Shaping an antibody Fv to a charged face of a DUF6894 protein

This site poses a problem of mixed charge. The target, a DUF6894 family protein from Hyphomicrobiales (possibly just one domain of it), presents an acidic strand, a loop carrying both an aspartate and an arginine, and a helical face where small hydrophobic patches lie among charged side chains. A binder has to cover the nonpolar surface while finding partners for the charges it buries.

Target sequence: MPRYKFHVYDGRSDVRPDEEELPDADAARREGIRRAGATLVLDAQILRPDTEWRLEVKDERGLVLYRMDFSITASSAVAR

Starting Fv: VH: DVQLQESGPGLVKPSQSLSLTCSVTGYSIEMPGRSNWIRQFPGNKLEWMGYISYDGNTNYNPSLKNRVSITRDTSKNQFFLKLNSVTAEDTARYYCTRRHFRYDYWGQGTLVTVSA VL: DIVMTQSQKFMSTSVGDRVSITCKASQNIGNDLAWYQQKPGQSPKLLIYSASSRNTGVPDRFTGSGSGTDFTLTINNMKSEDLADYFCQQELRNTYTFGAGTKLELK

Modelled complex:
């Protein structure tokens, strides 16, 4: 089965990647969504408004197949 | 607040099976990630034994010659190590670990001695 | 199987020194290399992943470098709390192999 890499980027440093063997790119996309969700649960304690956060799904050669972005935008009522 | 805790017998007789439990709190083992067993021998050498992934797939260190089995009970948020046909050379501190991207959690380890 | 070699089992150092710990892989592992620190009575802790990326909370004095087969962990301005065992670990293809470790000692 093809191998896929999952990389989280949070605007400060590259995060330790994970790898899986999955049947195809559609499976890799669904796995990326699951991993993004799981990581955001853990990152909730450290993410701030306007933090750049993304998960990239890459093939074995390092080509980005999917990019999943998460952003928090604070209203002026909070950001004061 | 993720915690891993190893438990099981500290003494096992040669030729028997070693069985350990890792109890996980603060994170579901059904979330993406790998649940590992790693042991540390006298003299501090570390050996990865294998993992069970969140979807139930396993991968084992080939050097353990199919003696190792890793299973889980997702309803209890626990995973297990079974090592068959133990000898004195299997005496080590056994760690359970959980990894997901930057998150790398280790238990405190439990000493298992294999002695007559 | 991939073999990870840390050729120095012991290294003598002094507070304030620059220390370099080496690790060699038996085949090309790209940058799939982690460094762990273990202090007496504690579990190993991840210092460096992807050969050069510092884990959260790791001081800037720890630097990982190298790729392919030759890797180095460098400690600049060595502190007494850095006295520990250091292990490299390969992470290629979902297998994990540790080096035998390097123990830093005061001398």
């Amino acid at each position: 089965m093809p191998r896929y890499k999952f990389h989280v980027y949070d605007g400060r440093s590259d995060v330790r990647p994970d790898e899986e063997e999955l049947p195809d790119a559609d499976a890799a996309r669904r796995e990326g969504i699951r991993r993004a969700g799981a990581t955001l649960v853990l990152d909730a304690q450290i993410l701030r408004p306007d933090t750049e956060w993304r998960l990239e799904v890459k093939d074995e050669r390092g080509l980005v197949l999917y990019r999943m972005d998460f952003s928090i935008t604070a209203s002026s009522a909070v950001a004061r | 607040d993720v915690q891993l805790q190893e438990s099981g017998p500290g003494l096992v007789k040669p030729s028997q099976s070693l069985s350990l439990t890792c109890s996980v709190t603060g994170y579901s083992i059904e979330m993406p990630g790998r649940s590992n067993w790693i042991r540390q021998f006298p003299g501090n050498k570390l050996e990865w034994m294998g993992y069970i992934s969140y979807d139930g797939n396993t991968n084992y260190n080939p050097s353990l010659k199919n003696r190792v089995s890793i299973t889980r009970d997702t309803s209890k948020n626990q995973f297990f190590l079974k090592l068959n046909s133990v000898t004195a050379e299997d005496t080590a501190r056994y760690y359970c670990t959980r990894r997901h991207f930057r998150y790398d959690y280790w238990g405190q380890g439990t000493l298992v001695t294999v002695s007559a | 199987d991939i073999v990870m070699t840390q050729s120095q089992k012991f290294m003598s150092t002094s507070v304030g020194d620059r220390v370099s710990i080496t690790c060699k892989a038996s085949q090309n592992i790209g940058n799939d290399l982690a460094w762990y620190q273990q202090k007496p009575g504690q579990s190993p802790k991840l210092l460096i992943y992807s050969a050069s990326s510092r884990n959260t909370g790791v001081p800037d004095r720890f630097t990982g470098s190298g790729s392919g087969t030759d890797f180095t962990l460098t400690i600049n301005n060595m502190k007494s709390e850095d006295l520990a065992d250091y292990f490299c670990q390969q992470e290629l293809r979902n297998t994990y192999t540790f080096g035998a470790g390097t123990k830093l000692e005061l001398k």

All structures and binding effects here are computed, and none has been measured. H: and L: mark the antibody's heavy and light chains, target residues have no prefix, and numbering is sequential along each chain. Every variant is built on the incumbent, the best design so far, and compared with it.

The first variant combines H:H100F and H:R102P in CDR-H3. The histidine lies against R35 and hydrogen-bonds to T39, while the arginine forms salt bridges with D10 and D43 and touches V15. Predicted binding is about the same, so the starting design stays. The phenylalanine spreads over R35, A38 and L42, whereas the proline makes no lasting contact. A gain in packing may be offsetting a loss at H:102.

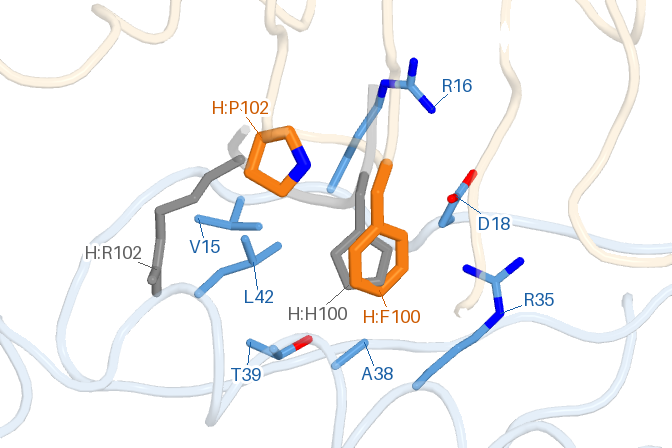
H:H100F and H:R102P near V15, R35, A38, T39 and L42, with old side chains gray, new ones orange and target residues blue. Each close-up shows one of several predicted models, with close polar atoms joined by dashes; only those that persist from model to model count as bonds in the text.

Next come H:Y54E and L:E91H. The CDR-H2 tyrosine hydrogen-bonds to E31 and rests on R34, and the CDR-L3 glutamate pairs with R16. The calculation disfavors this variant. It yields no reliable binding geometry, so there are no new contacts to read. Placing an acid near E31 and taking one away from R16 are both plausible costs.

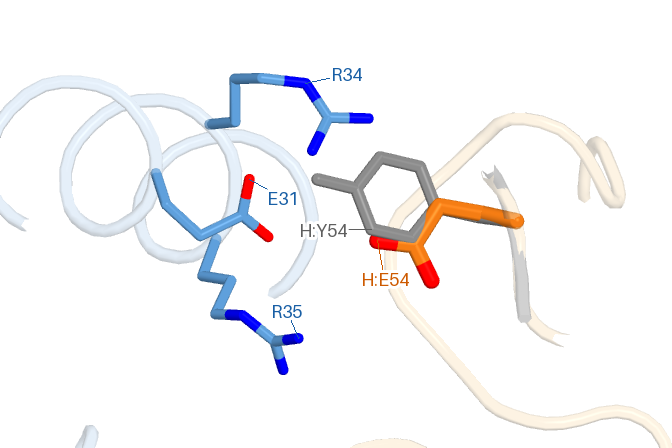
H:Y54E with E31, R34 and R35.

H:H100F is then paired with H:D104E, again replacing the histidine on R35 and T39 and now also an aspartate that bridges to R16. This variant is expected to be a stronger binder and becomes the incumbent. H:F100 covers R35, A38, T39 and L42, and H:E104 keeps the salt bridge. The nonpolar ring probably suits that helical patch, and the longer acid may reach R16 more comfortably, though their shares cannot be separated.

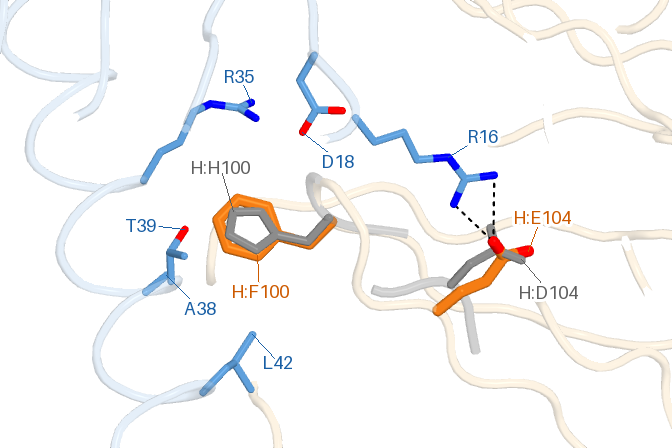
H:H100F and H:D104E with R16, R35, A38, T39 and L42.

H:D55T replaces an aspartate close to the like-charged E20, and H:R102N replaces the arginine that contacts D10, D43 and V15. The pair is favored by the calculation, and both are carried forward. The threonine has no persistent contact, and the asparagine only grazes V15 and R16. Relief of repulsion at E20 is a reasonable explanation, and the arginine's salt bridges appear dispensable.

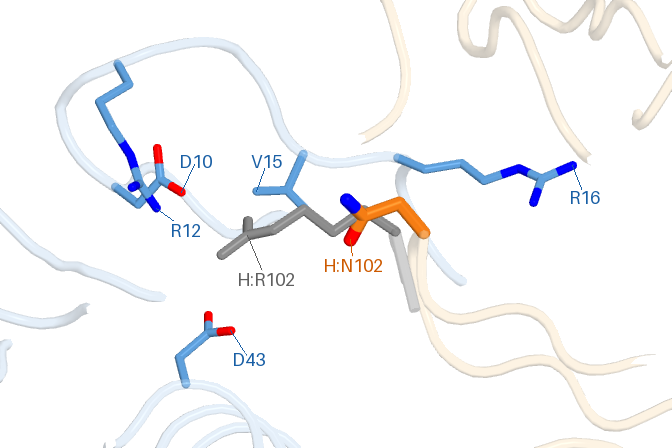
H:R102N with D10, V15, R16 and D43.

L:Y49S and L:E91S shorten two side chains facing the target loop. The framework tyrosine hydrogen-bonds to the D14 backbone and lies along V15 and R16, while the glutamate bridges to R16. By the model, binding is about as likely as before, and the incumbent stands. L:S49 still touches R16, and L:S91 just brushes E19. New hydrogen bonds to R16 from H:F101 and H:N102 may make up for the lost contacts.

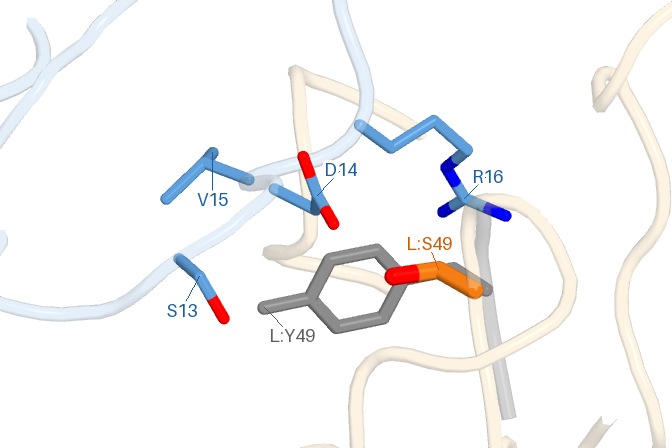
L:Y49S with S13, D14, V15 and R16.

H:R34K changes a CDR-H1 arginine whose contact in the incumbent is a hydrogen bond to the E19 backbone. The lysine variant is more likely to bind, by the model, and takes over. It keeps that bond and adds a salt bridge to D18, despite coming close to R35. H:S53 and H:T55 also gain hydrogen bonds to E20. The compact ammonium group seems to fit the acidic strand better than a broad guanidinium does.

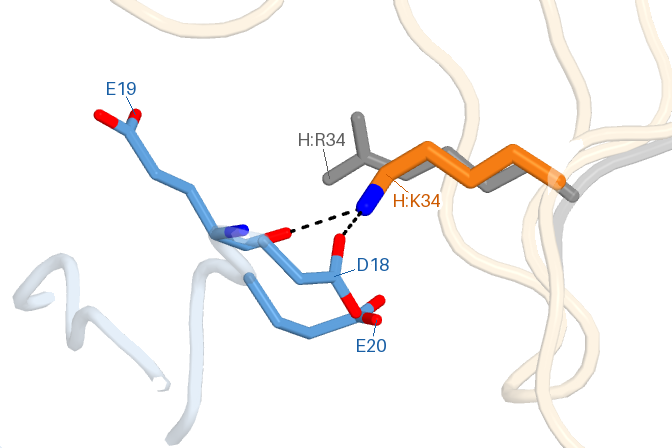
H:R34K with D18, E19 and E20.

The following variant carries H:K34T and H:Y54L, replacing that lysine on D18 and E19 and the tyrosine, which now hydrogen-bonds to E31 and R35 and rests on R34. It is expected to be a much weaker binder. The threonine loses steady contact, and the leucine merely skims E20, E31 and R34. Bonds from H:N57 to E20 and from L:N94 to E19 go too, suggesting that the polar network along the strand comes apart.

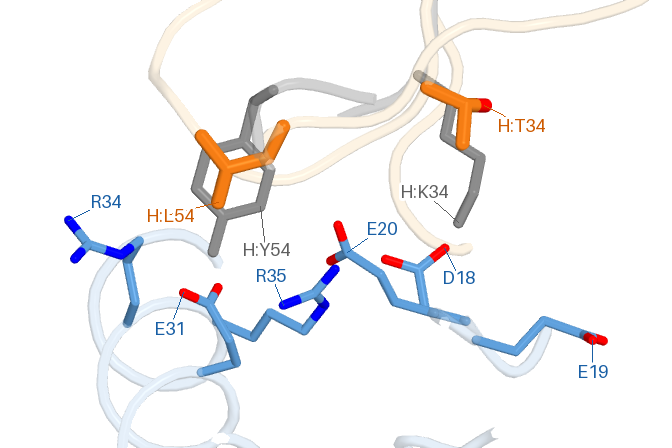
H:K34T and H:Y54L with D18, E19, E20, E31, R34 and R35.

H:Y103R and L:S50R introduce two arginines. The tyrosine lies on L42 and hydrogen-bonds to D43, while the CDR-L2 serine makes only glancing contact with the loop from D14 to P17. The calculation favors the variant, which becomes the incumbent. H:R103 bridges to D43, keeps the L42 packing and bonds to that residue's backbone. L:R50 stretches along all four loop residues and bridges to D14. Each plausibly helps by combining a long packing surface with a charge that meets an aspartate.

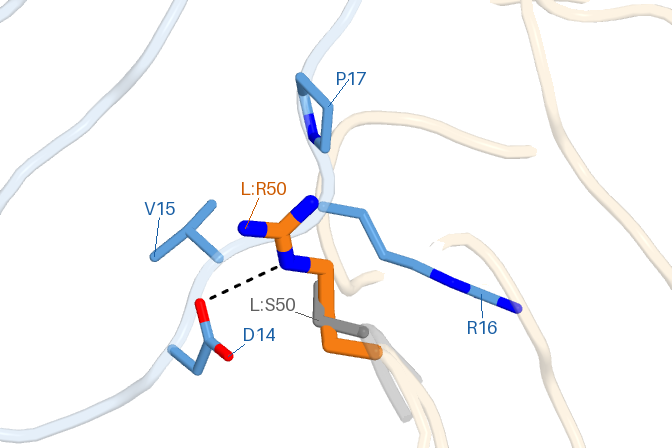
L:S50R with D14, V15, R16 and P17.

H:R99K exchanges an arginine near the like-charged R16, and L:R50S replaces the one covering the loop and pairing with D14. The model makes this variant far less likely to bind. H:K99 touches R16 with the charge conflict unresolved, and the serine hardly reaches R16 and P17. Uncovering the loop is a likely cost, although the lysine may contribute.

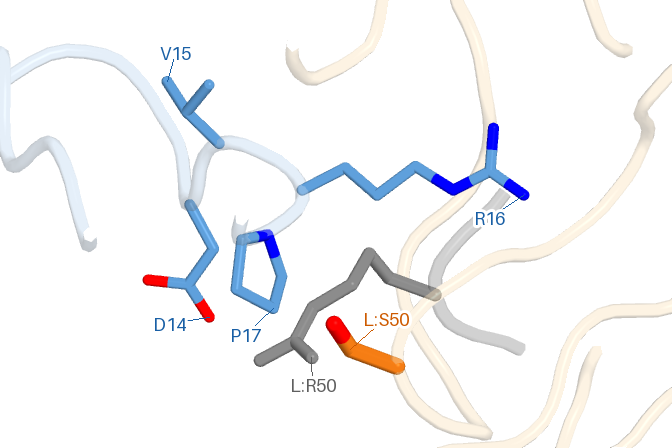
L:R50S with D14, V15, R16 and P17.

L:R93H alters a CDR-L3 arginine that bridges to E60 but also sits near R3. The calculation shows no real preference, and the arginine stays. The histidine holds no steady contact with the target. Attraction and repulsion may roughly cancel here, so removing both changes little.

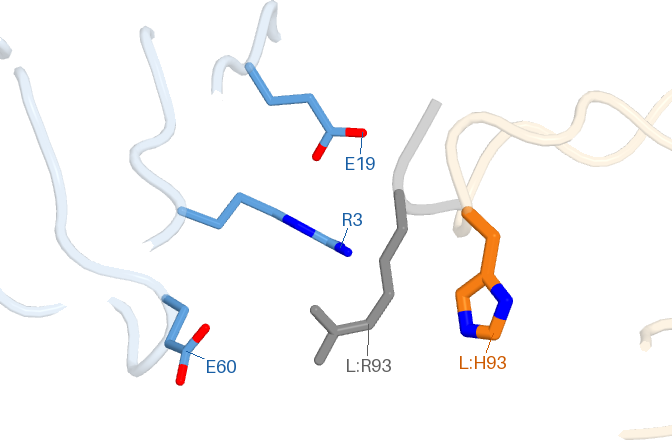
L:R93H with R3, E19 and E60.

H:P32V is tried with H:R103Y. The CDR-H1 proline sits against R34, R35 and A38, and the arginine holds L42 and D43. This combination is strongly disfavored by the calculation. The valine keeps R35 and A38 but loses R34, and the tyrosine offers D43 a hydrogen bond in place of a salt bridge. H:K34 also lets go of the E19 backbone, so losing the proline's rigidity may disturb CDR-H1, on top of the missing charge pair.

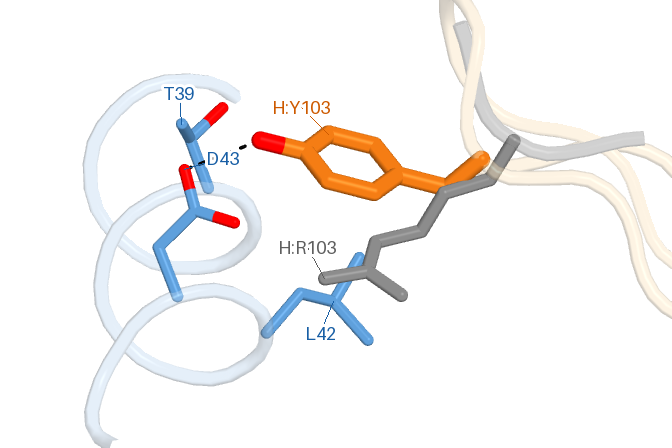
H:R103Y with T39, L42 and D43.

In H:T55S with L:R50G, the threonine being replaced both touches and hydrogen-bonds to E20, and the arginine is the one spanning D14 to P17. A much weaker binder is expected. The serine retains the hydrogen bond without the packing. Glycine makes no lasting contact, and H:N102 loses its hold on V15 and R16. This again suggests that L:R50 supports the grip on the loop, though it does not change alone.

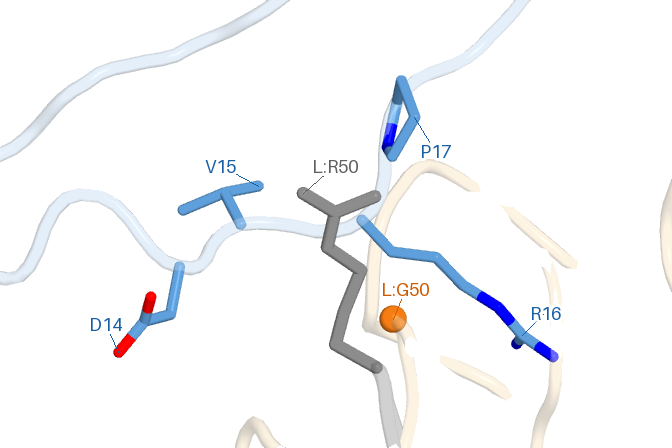
L:R50G with D14, V15, R16 and P17.

L:E91L, on its own, replaces the light-chain glutamate paired with R16. Binding becomes far less likely, by the model. The leucine scarcely meets R16, which also loses a hydrogen bond from L:Y36 and packing from L:L46. Serine was tolerated here alongside L:Y49S in an earlier incumbent, so the missing salt bridge may not be the whole explanation. A bulky nonpolar group probably fits badly in the polar surroundings of this arginine.

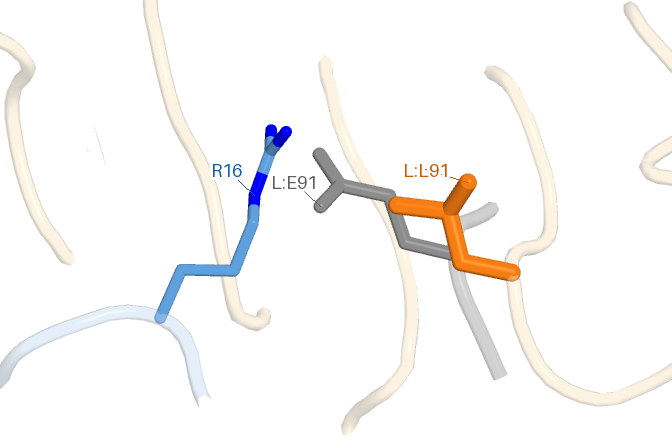
L:E91L with R16.

H:T55S is also combined with L:N31Y. The threonine contacts E20 as before, and the CDR-L1 asparagine lightly touches D14. The variant is expected to be a weaker binder. The serine again keeps only its hydrogen bond, the tyrosine finds no steady partner, and H:N57 loses its bond to the E21 backbone. The threonine's methyl group may help seat CDR-H2, but the tyrosine could share the blame.

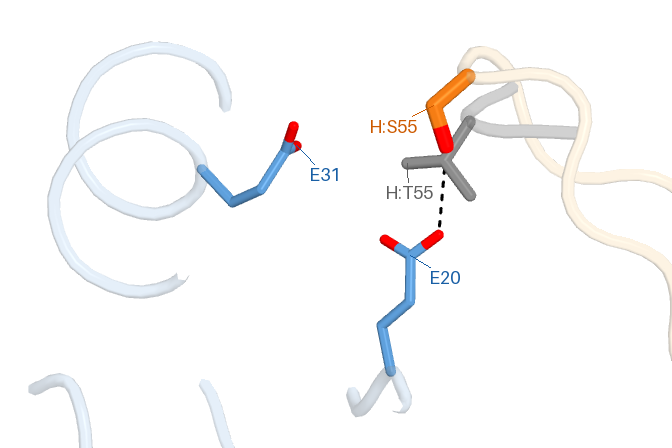
H:T55S with E20 and E31.

L:Y49E replaces the tyrosine that bonds to the D14 backbone and lies against R16. The calculation disfavors it. The glutamate touches R16 and bonds to its backbone without forming a salt bridge, while H:N102 loses its own bond to that backbone. Since serine was tolerated here in a paired variant, an unpaired negative charge near D14 is a likelier problem than the loss of the ring.

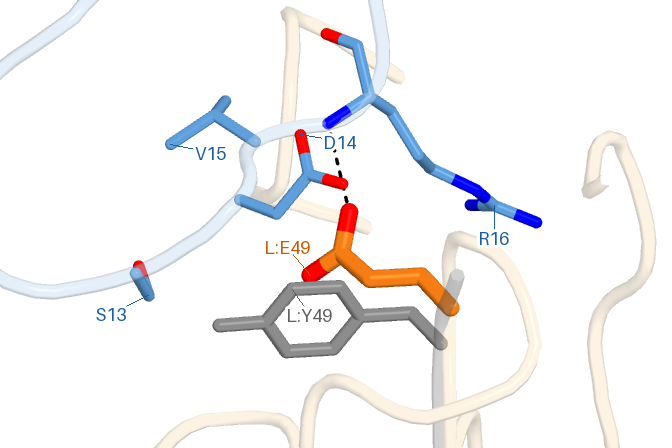
L:Y49E with S13, D14, V15 and R16.

H:K34S and L:A34V replace the lysine bound to D18 and E19 and an alanine at the fringe of R16. This variant is expected to be a far weaker binder. The valine remains marginal, the serine has no stable contact, and H:M31 and H:P32 lose some packing on the helix. As with threonine at H:34, a short neutral side chain apparently cannot engage the acidic strand, although both were tested with a second substitution.

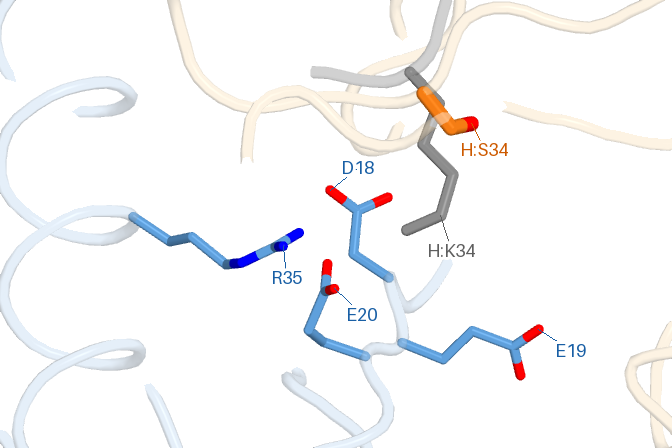
H:K34S with D18, E19, E20 and R35.

H:F100W enlarges the ring that lies on R35, A38 and L42. The calculation strongly disfavors the substitution. Tryptophan contacts D18 and R35 and hydrogen-bonds to T39, but gives up A38 and L42, while neighboring H:F101 loses R35. The indole seems too large to settle on the helical patch, and its hydrogen bond does not appear to compensate.

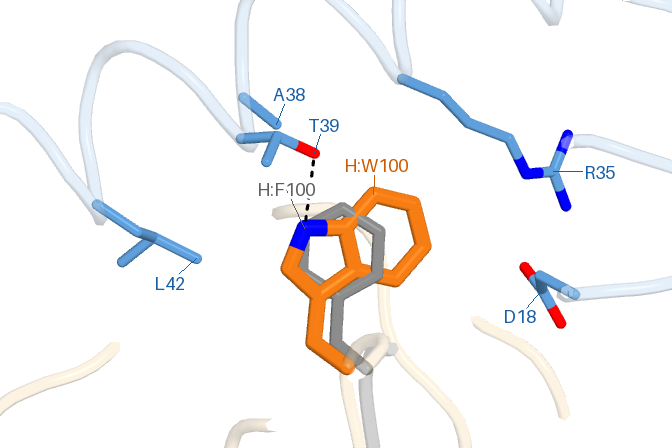
H:F100W with D18, R35, A38, T39 and L42.

The best design overall carries H:R34K, H:D55T, H:H100F, H:R102N, H:Y103R, H:D104E and L:S50R. It is expected to be a much stronger binder than the starting Fv, and its interface is modelled with confidence.

Final Fv: VH: DVQLQESGPGLVKPSQSLSLTCSVTGYSIEMPGKSNWIRQFPGNKLEWMGYISYTGNTNYNPSLKNRVSITRDTSKNQFFLKLNSVTAEDTARYYCTRRFFNREYWGQGTLVTVSA VL: DIVMTQSQKFMSTSVGDRVSITCKASQNIGNDLAWYQQKPGQSPKLLIYRASSRNTGVPDRFTGSGSGTDFTLTINNMKSEDLADYFCQQELRNTYTFGAGTKLELK

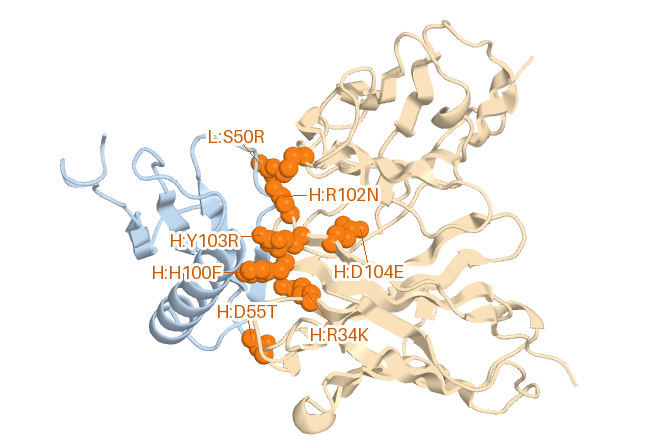
The final complex, with the target pale blue, the binder pale orange and side chains that differ from the start as orange spheres.

For this target, the predictions favor a nonpolar center ringed by matched charges. At the center, H:F100 covers R35, A38 and L42, while H:F101, never varied, reaches F6, V8 and P17. The acidic strand is best served by lysine at H:34 for D18 and E19, and by neutral hydrogen-bonding groups at H:53, H:55 and H:57 for E20. H:P32 and H:Y54 line the helix. Arginines at L:50 and H:103 meet D14 and D43, and R16 is received by H:E104 and L:E91, with L:Y36 and L:Y49 alongside. L:93 appears to matter little.

The clearest things to avoid, by the model, are tryptophan at H:100, leucine at L:91 and glutamate at L:49. Paired substitutions also argue, less directly, against short side chains at H:34 and L:50, acids at H:54 and H:55, and giving up H:P32 or H:R103.